Researcher: The target is a hypervirulence associated protein TUDOR domain-containing protein from leotiomyceta.

Target sequence: MPQYKEGQNVRYKPVGGPDSNTPESTGCIMSVLTEPGTQAGRNVDASESRPRYEIENQNTGKTTTIYEENILGTV

Starting antibody Fv, numbered sequentially along each chain: VH: QVQLPESGPRLVKPSETLSLTCSVSGEDISSSDFEVTWIRQHPGKGLEWIGNIFTTGFPNYSPSLKTRLTISIDTSKNQFYLRLNSATAADTAVYYCARHSEEDDEEEAEVAGTVVWGQGTTVTVSS VL: DIVMTQSPLSLPVTPGEPASISCRSSQSHLYSNSDLTPDWYLQKPGQSPQLLIYLTSDRASGVPDRFSGSGSGTYFTLKISRVEAEDVGVYYCMQASQLTATFGQGTKVEIK

Here is the predicted structure of the unmutated complex.
């Protein structure tokens, strides 16, 4: 079950994993996938147990796609 | 640094199976968010998307090749595979594997997209 | 599936001059109703393709700023503000959709 939904502002790590040295980013969830599909111009795998989020970075406007584990919380 | 060398027989006889391996180095595919894409290029022609596979073992195929195509993964060997049954001369091409990734853009403190391609391997289907 | 049609297919250029390549899609949105966001690749002679632009307009790491991408809906453009001799090769647009992907036919850029 996805923990987050479209429109929420979140803190997240765009690459690396939650424990990586990648700096935190803040952005808005643009879509949530619970089955395989296309996000951020890429084909991605997703499921109910491992949902995937398309996020637009609030500072740069760049879009990425990550699994829920890379989302650190709401803002 | 991630590298994706392709390998397999350079010559395949008509009606036989074309089999290729994409070996991943510099990254463990079992522990990452990973998709490998197979692309081919016929002599003097453009790029043709063939199919992909996710690390979960879920493949997707070009509709034009779907009936002959199998793409698979062996995470213990860090390898992806392409099998194309019933080869014909029309399957003669350079075959690439490629992987999307994103990396820190240290210059701008943000994420930059990138795609890593193998060097390509030429397969000729001929008697 | 989405068809990507490039124009022109052959583009002879003079170094120092601008160049423009277009890519037109058969539909304006993905099945999910998301916008199209094609990528652009360059294949230099004898090399594997390399990513130039992703998500319509974002330059990949290490790509010079003379390359720019733009567009929306069904029409997308790659521009080179000042062509250099090293820019020769075949340019492709590509769009992922419904777990598959489609390349355009390619545009061959060469010095005339």
């Amino acid at each position: 079950m996805p923990q987050y939904k479209e429109g929420q502002n979140v803190r997240y790590k765009p690459v690396g994993g939650p424990d990586s040295n990648t700096p935190e980013s803040t952005g808005c969830i643009m879509s949530v996938l619970t089955e395989p599909g296309t996000q951020a111009g890429r084909n991605v795998d997703a499921s109910e147990s491992r949902p995937r989020y398309e996020i637009e970075n609030q500072n740069t406007g760049k879009t990425t796609t990550i699994y829920e584990e890379n989302i650190l919380g709401t803002v | 640094q991630v590298q994706l060398p392709e390998s397999g027989p350079r010559l395949v006889k008509p009606s036989e199976t074309l089999s290729l391996t994409c070996s991943v180095s510099g990254e463990d595919i079992s522990s990452s968010d990973f998709e490998v894409t197979w692309i081919r290029q016929h002599p003097g022609k453009g790029l043709e998307w063939i199919g992909n596979i996710f690390t979960t073992g879920f493949p997707n195929y070009s509709p034009s090749l779907k009936t002959r195509l199998t793409i698979s993964i062996d995470t213990s060997k860090n390898q992806f595979y392409l099998r194309l049954n019933s080869a014909t001369a029309a399957d003669t091409a350079v075959y690439y594997c490629a992987r999307h990734s994103e990396e820190d853009d240290e210059e701008e403190a943000e994420v930059a997209g990138t795609v890593v391609w193998g060097q390509g391997t030429t397969v000729t289907v001929s008697s | 599936d989405i068809v990507m049609t490039q124009s022109p297919l052959s583009l002879p250029v003079t170094p120092g001059e601008p160049a423009s390549i277009s890519c037109r899609s058969s539909q304006s949105h993905l099945y999910s109703n998301s916008d199209l966001t094609p990528d652009w690749y360059l294949q230099k002679p004898g090399q594997s393709p390399q990513l130039l632009i992703y998500l319509t307009s974002d330059r990949a790491s290490g790509v010079p700023d003379r390359f720019s991408g733009s567009g929306s809906g069904t029409y997308f453009t790659l521009k080179i503000s000042r062509v250099e001799a090293e820019d020769v090769g075949v340019y492709y647009c590509m769009q992922a959709s419904q777990l598959t992907a489609t390349f355009g036919q390619g545009t061959k850029v060469e010095i005339k």

Modeller: All structures and binding changes here are computed predictions, not measurements.

Researcher: What happens in the first trial, with heavy-chain Thr56Ser and Phe58Arg in CDR-H2?

Modeller: Predicted binding is improved, and both enter the parent sequence, the best design so far. Serine keeps threonine's hydrogen bond to target Asp45. Arginine rests against target Pro36, as phenylalanine does, and adds a salt bridge to Asp45, while heavy-chain Glu110 loses one to target Lys62. The new charge pair plausibly helps, but neither substitution is tested alone.

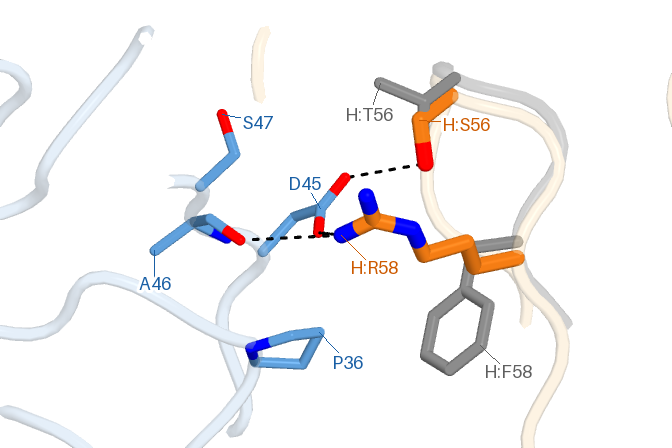
Heavy-chain Thr56Ser and Phe58Arg near target Pro36 and Asp45, with old side chains gray, new ones orange and target residues blue. Only one of the repeated predictions is pictured each time, with dashes for its possible hydrogen bonds; a bond that most other predictions lack is treated as absent in the text.

Researcher: And heavy-chain Ser56Tyr?

Modeller: It is predicted to be severely damaging, so serine stays. Tyrosine gives up the hydrogen bond to target Asp45, instead bonding to target Arg50 and lying against Arg50 and Tyr67. A small hydroxyl group within reach of Asp45 seems worth more than these contacts.

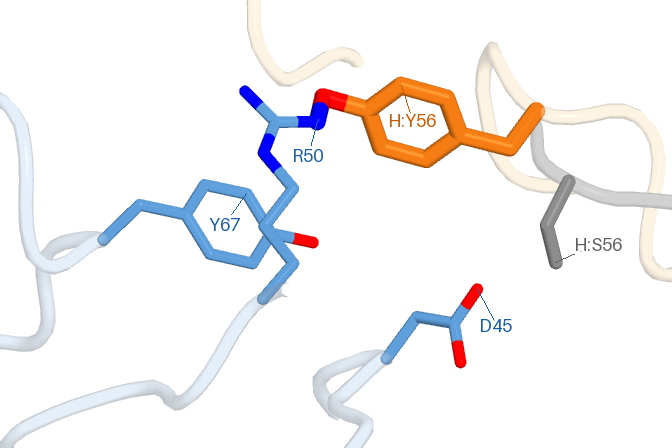
Heavy-chain Ser56Tyr with target Asp45, Arg50 and Tyr67.

Researcher: What about light-chain Leu99Thr in CDR-L3?

Modeller: Predicted binding is reduced, and leucine remains. It nestles against target Pro36, Gly37 and Asn43, with a backbone hydrogen bond to Asn43. Threonine holds no consistent contact, probably because it is too short and polar to cover that surface.

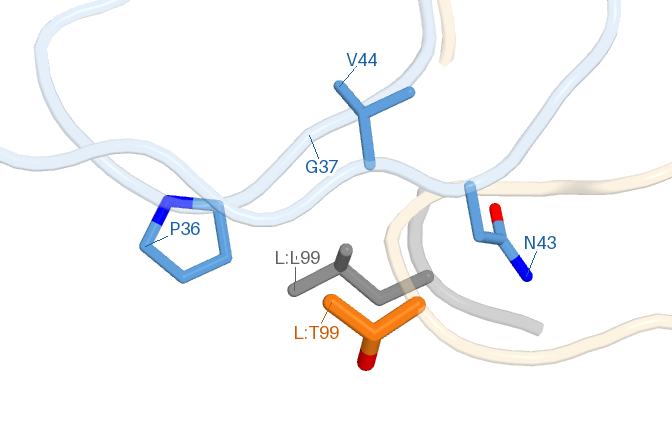
Light-chain Leu99Thr with target Pro36, Gly37 and Asn43.

Researcher: Suppose heavy-chain Glu110Asn, in CDR-H3, accompanies light-chain Leu99Val.

Modeller: Predicted binding is sharply reduced, so neither is kept. Asparagine preserves glutamate's contacts with target Thr60 and Lys62 but loses Asn57. Valine sustains none of leucine's contacts, although light-chain Gln98 now reaches target Pro36. Shortening position 99 may again be costly, but this trial cannot separate the substitutions.

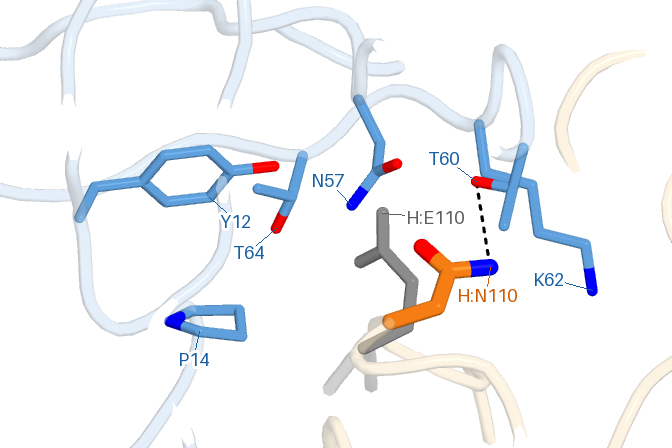
Heavy-chain Glu110Asn with target Asn57, Thr60 and Lys62.

Researcher: How does heavy-chain Ser56His fare with light-chain Gln98Leu?

Modeller: The pair is predicted to be highly damaging and is dropped. In the parent sequence, serine bonds to target Asp45 and glutamine makes a backbone hydrogen bond with target Thr38. The variant cannot be placed reliably on the target, so its contacts offer no explanation.

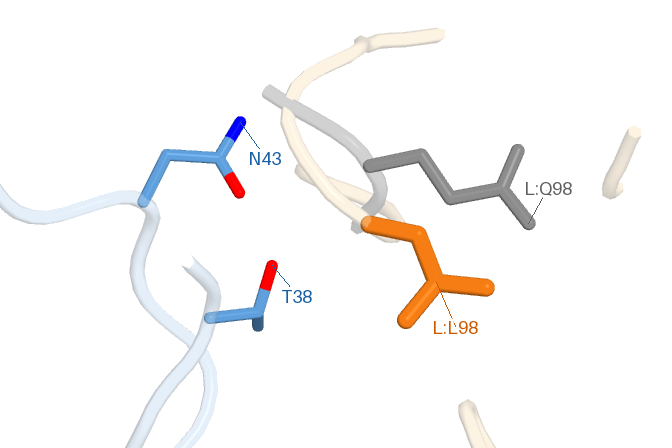
Light-chain Gln98Leu with target Thr38 and Asn43.

Researcher: What does heavy-chain Val111Leu do in CDR-H3?

Modeller: It reduces predicted binding, so valine stays. Both side chains sit against target Pro14 and Val15, and the contacts do not explain the difference.

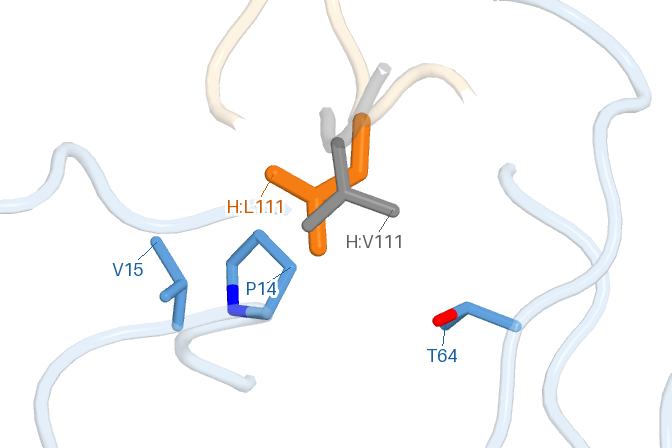
Heavy-chain Val111Leu with target Pro14 and Val15.

Researcher: And light-chain Leu55Gly in CDR-L2, together with Thr100Ile in CDR-L3?

Modeller: They are predicted to be tolerated, with no clear gain, so the parent sequence stands. Glycine loses leucine's packing against target Ala40 and Thr63. Isoleucine keeps threonine's backbone hydrogen bond with target Asn43, a kind of bond that need not depend on the side chain. Both effects may be small, or they may cancel.

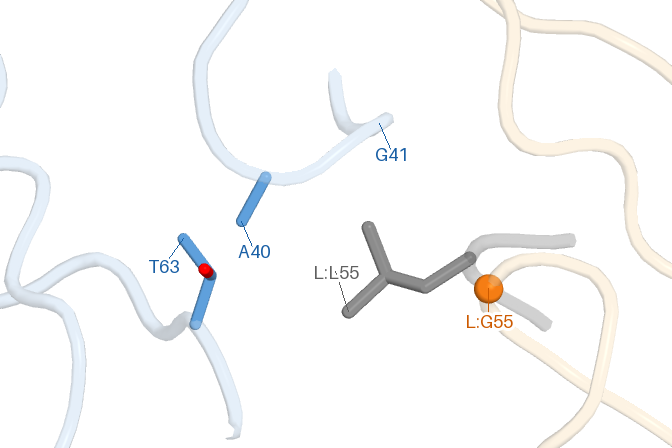
Light-chain Leu55Gly with target Ala40, Gly41 and Thr63.

Researcher: What comes of heavy-chain Asp104Tyr in CDR-H3?

Modeller: This substitution is predicted to be advantageous and is carried forward. Aspartate only grazes target Val15, Thr22 and Pro23, whereas tyrosine settles against Pro14, Thr22 and Pro23. Aromatic rings pack well against prolines, which likely explains the gain. Other contacts shift too: light-chain Asp58 gains a salt bridge to target Lys62, and heavy-chain His100 leaves target Arg42.

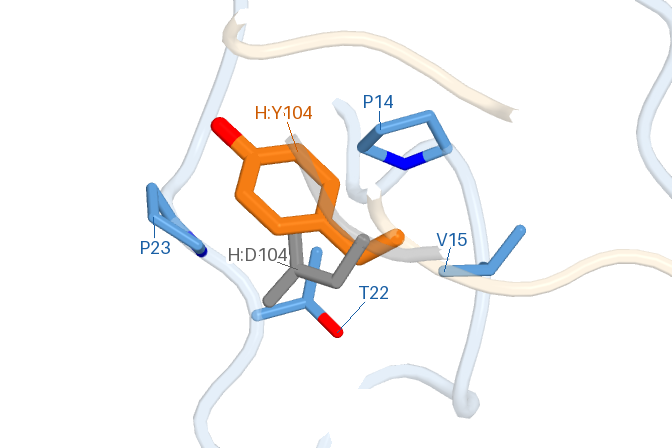
Heavy-chain Asp104Tyr with target Pro14, Thr22 and Pro23.

Researcher: With that tyrosine present, how does heavy-chain Val111Leu behave?

Modeller: Predicted binding is again reduced, and valine is retained. Either residue touches target Pro14 and Val15. Valine's compact shape may fit better, though the contacts do not show why.

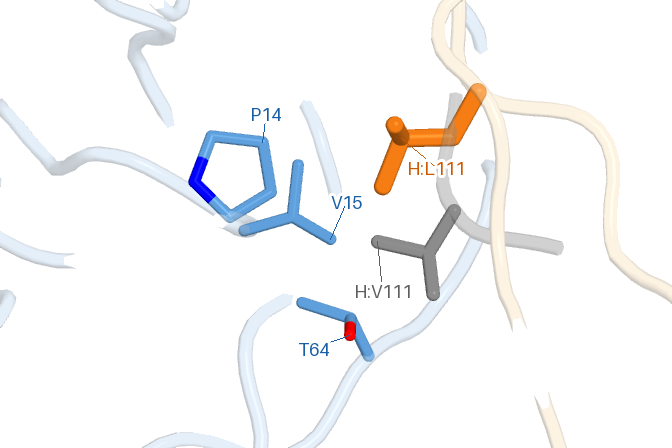
Heavy-chain Val111Leu with target Pro14, Val15 and Thr64.

Researcher: What about heavy-chain Glu110Gln?

Modeller: Predicted binding is essentially unchanged, so glutamate stays. Both residues lie against target Lys62, and the hydrogen bond moves from target Thr60 to Lys62. The negative charge therefore appears dispensable here.

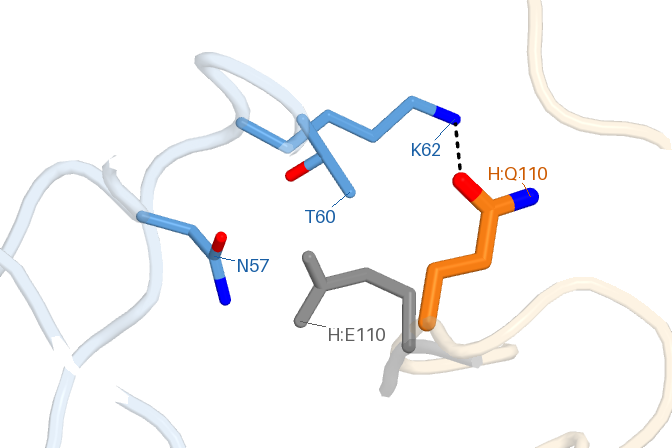
Heavy-chain Glu110Gln with target Thr60 and Lys62.

Researcher: And light-chain Ser97Val in CDR-L3?

Modeller: It is predicted to be very damaging and is discarded. Serine only brushes target Thr38 and Asn43, while valine presses against Thr38 and makes a backbone hydrogen bond there. Meanwhile, light-chain Leu99 loses target Pro36 and Gly37. The extra bulk may shift the loop, sacrificing more valuable packing nearby.

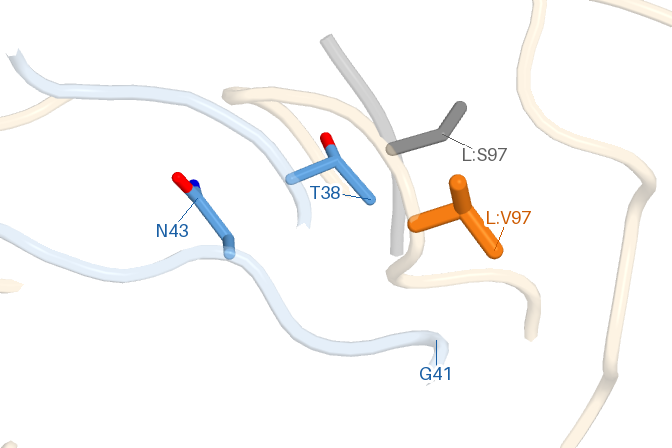
Light-chain Ser97Val with target Thr38 and Asn43.

Researcher: How does the trial of light-chain Ser34Arg, in CDR-L1, turn out?

Modeller: Predicted binding is improved, and arginine joins the parent sequence. Serine has no stable partner, but the long, positive arginine forms a salt bridge with target Glu54. That seems to outweigh two lost salt bridges, from heavy-chain Glu102 to target Arg42 and from light-chain Asp58 to target Lys62. Heavy-chain His100 also regains its contact with Arg42.

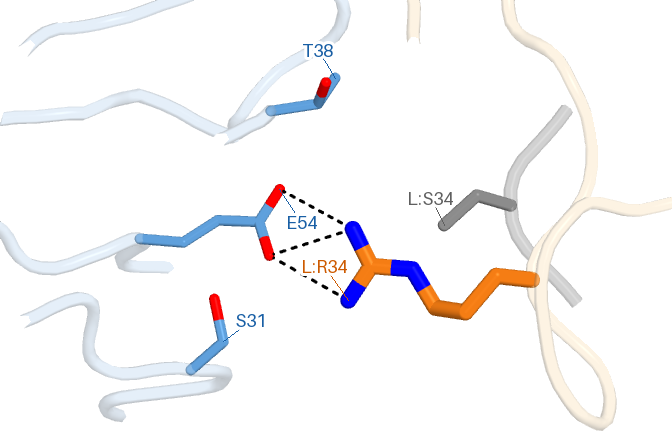
Light-chain Ser34Arg with target Ser31, Thr38 and Glu54.

Researcher: What does heavy-chain Ser56His do alone?

Modeller: Predicted binding is greatly reduced, so serine is kept. Its hydrogen bond to target Asp45 gives way to a glancing contact, and heavy-chain Arg58 loses its salt bridge to the same aspartate. As with tyrosine, a ring appears too bulky for this arrangement.

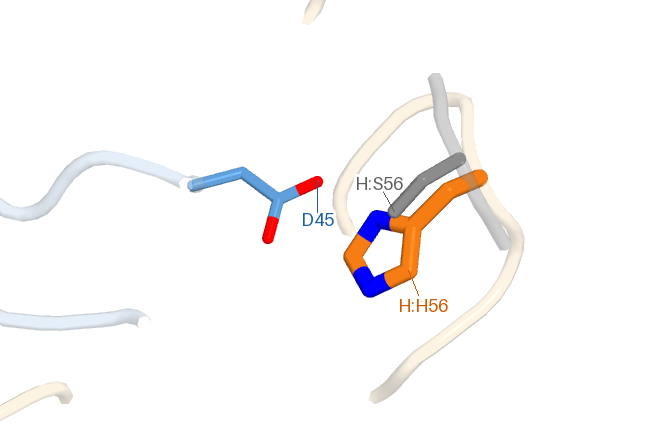
Heavy-chain Ser56His with target Asp45.

Researcher: And heavy-chain Tyr104Asn?

Modeller: That is predicted to be damaging, leaving tyrosine in place. Its packing against target Pro14, Thr22 and Pro23 dwindles to faint contact with Val15, Thr22 and Pro23. Neutral asparagine thus resembles the original aspartate, suggesting that tyrosine's benefit comes from its ring more than from removing a charge.

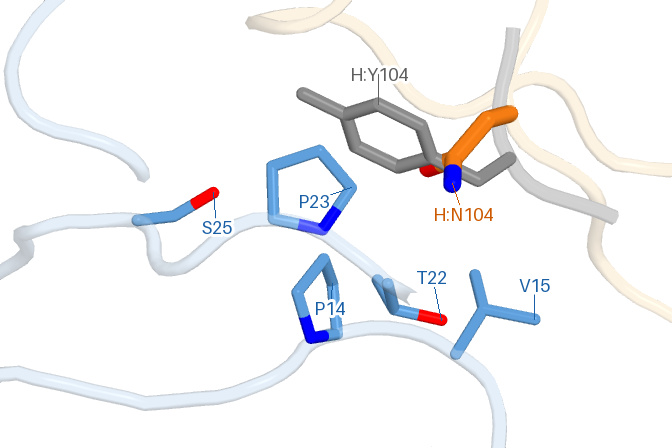
Heavy-chain Tyr104Asn with target Pro14, Thr22 and Pro23.

Researcher: How does light-chain Leu99Thr fare in the current parent sequence?

Modeller: Predicted binding is reduced here too, so leucine stays. Threonine merely skims target Asn43, losing the backbone hydrogen bond and the packing around Pro36 and Gly37. Light-chain Leu30 and Tyr31 pick up contacts with target Thr38, apparently without making up the loss.

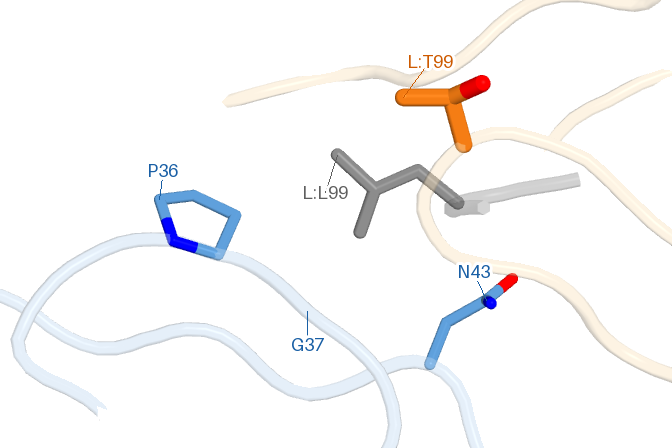
Light-chain Leu99Thr with target Pro36, Gly37 and Asn43.

Researcher: Which design is best overall?

Modeller: The one carrying heavy-chain Thr56Ser, Phe58Arg and Asp104Tyr with light-chain Ser34Arg. Its predicted binding is greatly improved over the start, and its interface is modelled with confidence.

Final sequence: VH: QVQLPESGPRLVKPSETLSLTCSVSGEDISSSDFEVTWIRQHPGKGLEWIGNIFTSGRPNYSPSLKTRLTISIDTSKNQFYLRLNSATAADTAVYYCARHSEEYDEEEAEVAGTVVWGQGTTVTVSS VL: DIVMTQSPLSLPVTPGEPASISCRSSQSHLYSNRDLTPDWYLQKPGQSPQLLIYLTSDRASGVPDRFSGSGSGTYFTLKISRVEAEDVGVYYCMQASQLTATFGQGTKVEIK

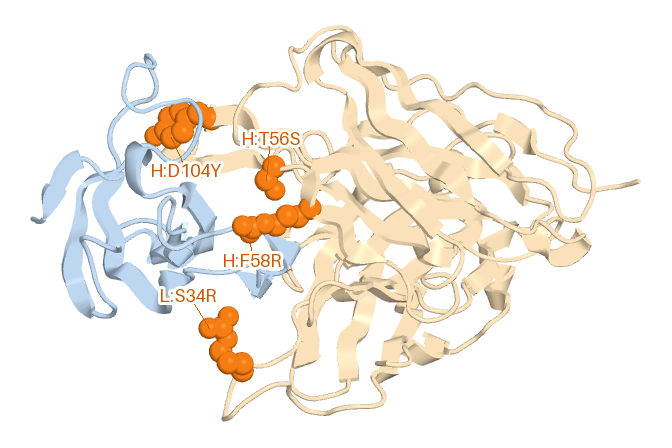
The final complex, with the target pale blue, the binder pale orange and the substituted side chains as orange spheres.

Researcher: What does this target want from a binder?

Modeller: The predictions favor positive partners for its acidic residues: light-chain Arg34 for target Glu54, and heavy-chain Arg58, beside a small hydroxyl residue at 56, for target Asp45. They also favor well-fitted packing around its prolines: an aromatic ring at heavy-chain 104 against target Pro14 and Pro23, valine at heavy-chain 111 against target Pro14 and Val15, and leucine at light-chain 99 against target Pro36 and Gly37.

Heavy-chain Asp33 pairs with target Arg52, and heavy-chain Phe54 covers target Asn43 to Asp45, though neither is varied. Heavy-chain 110 accepts glutamate or glutamine, and light-chain 55 and 100 tolerate the one joint change tried.

The predictions argue against rings at heavy-chain 56, small polar residues at heavy-chain 104, leucine at heavy-chain 111, valine at light-chain 97 and a shorter side chain at light-chain 99. They favor new contacts that leave the bonds to target Asp45 and the packing of light-chain Leu99 intact.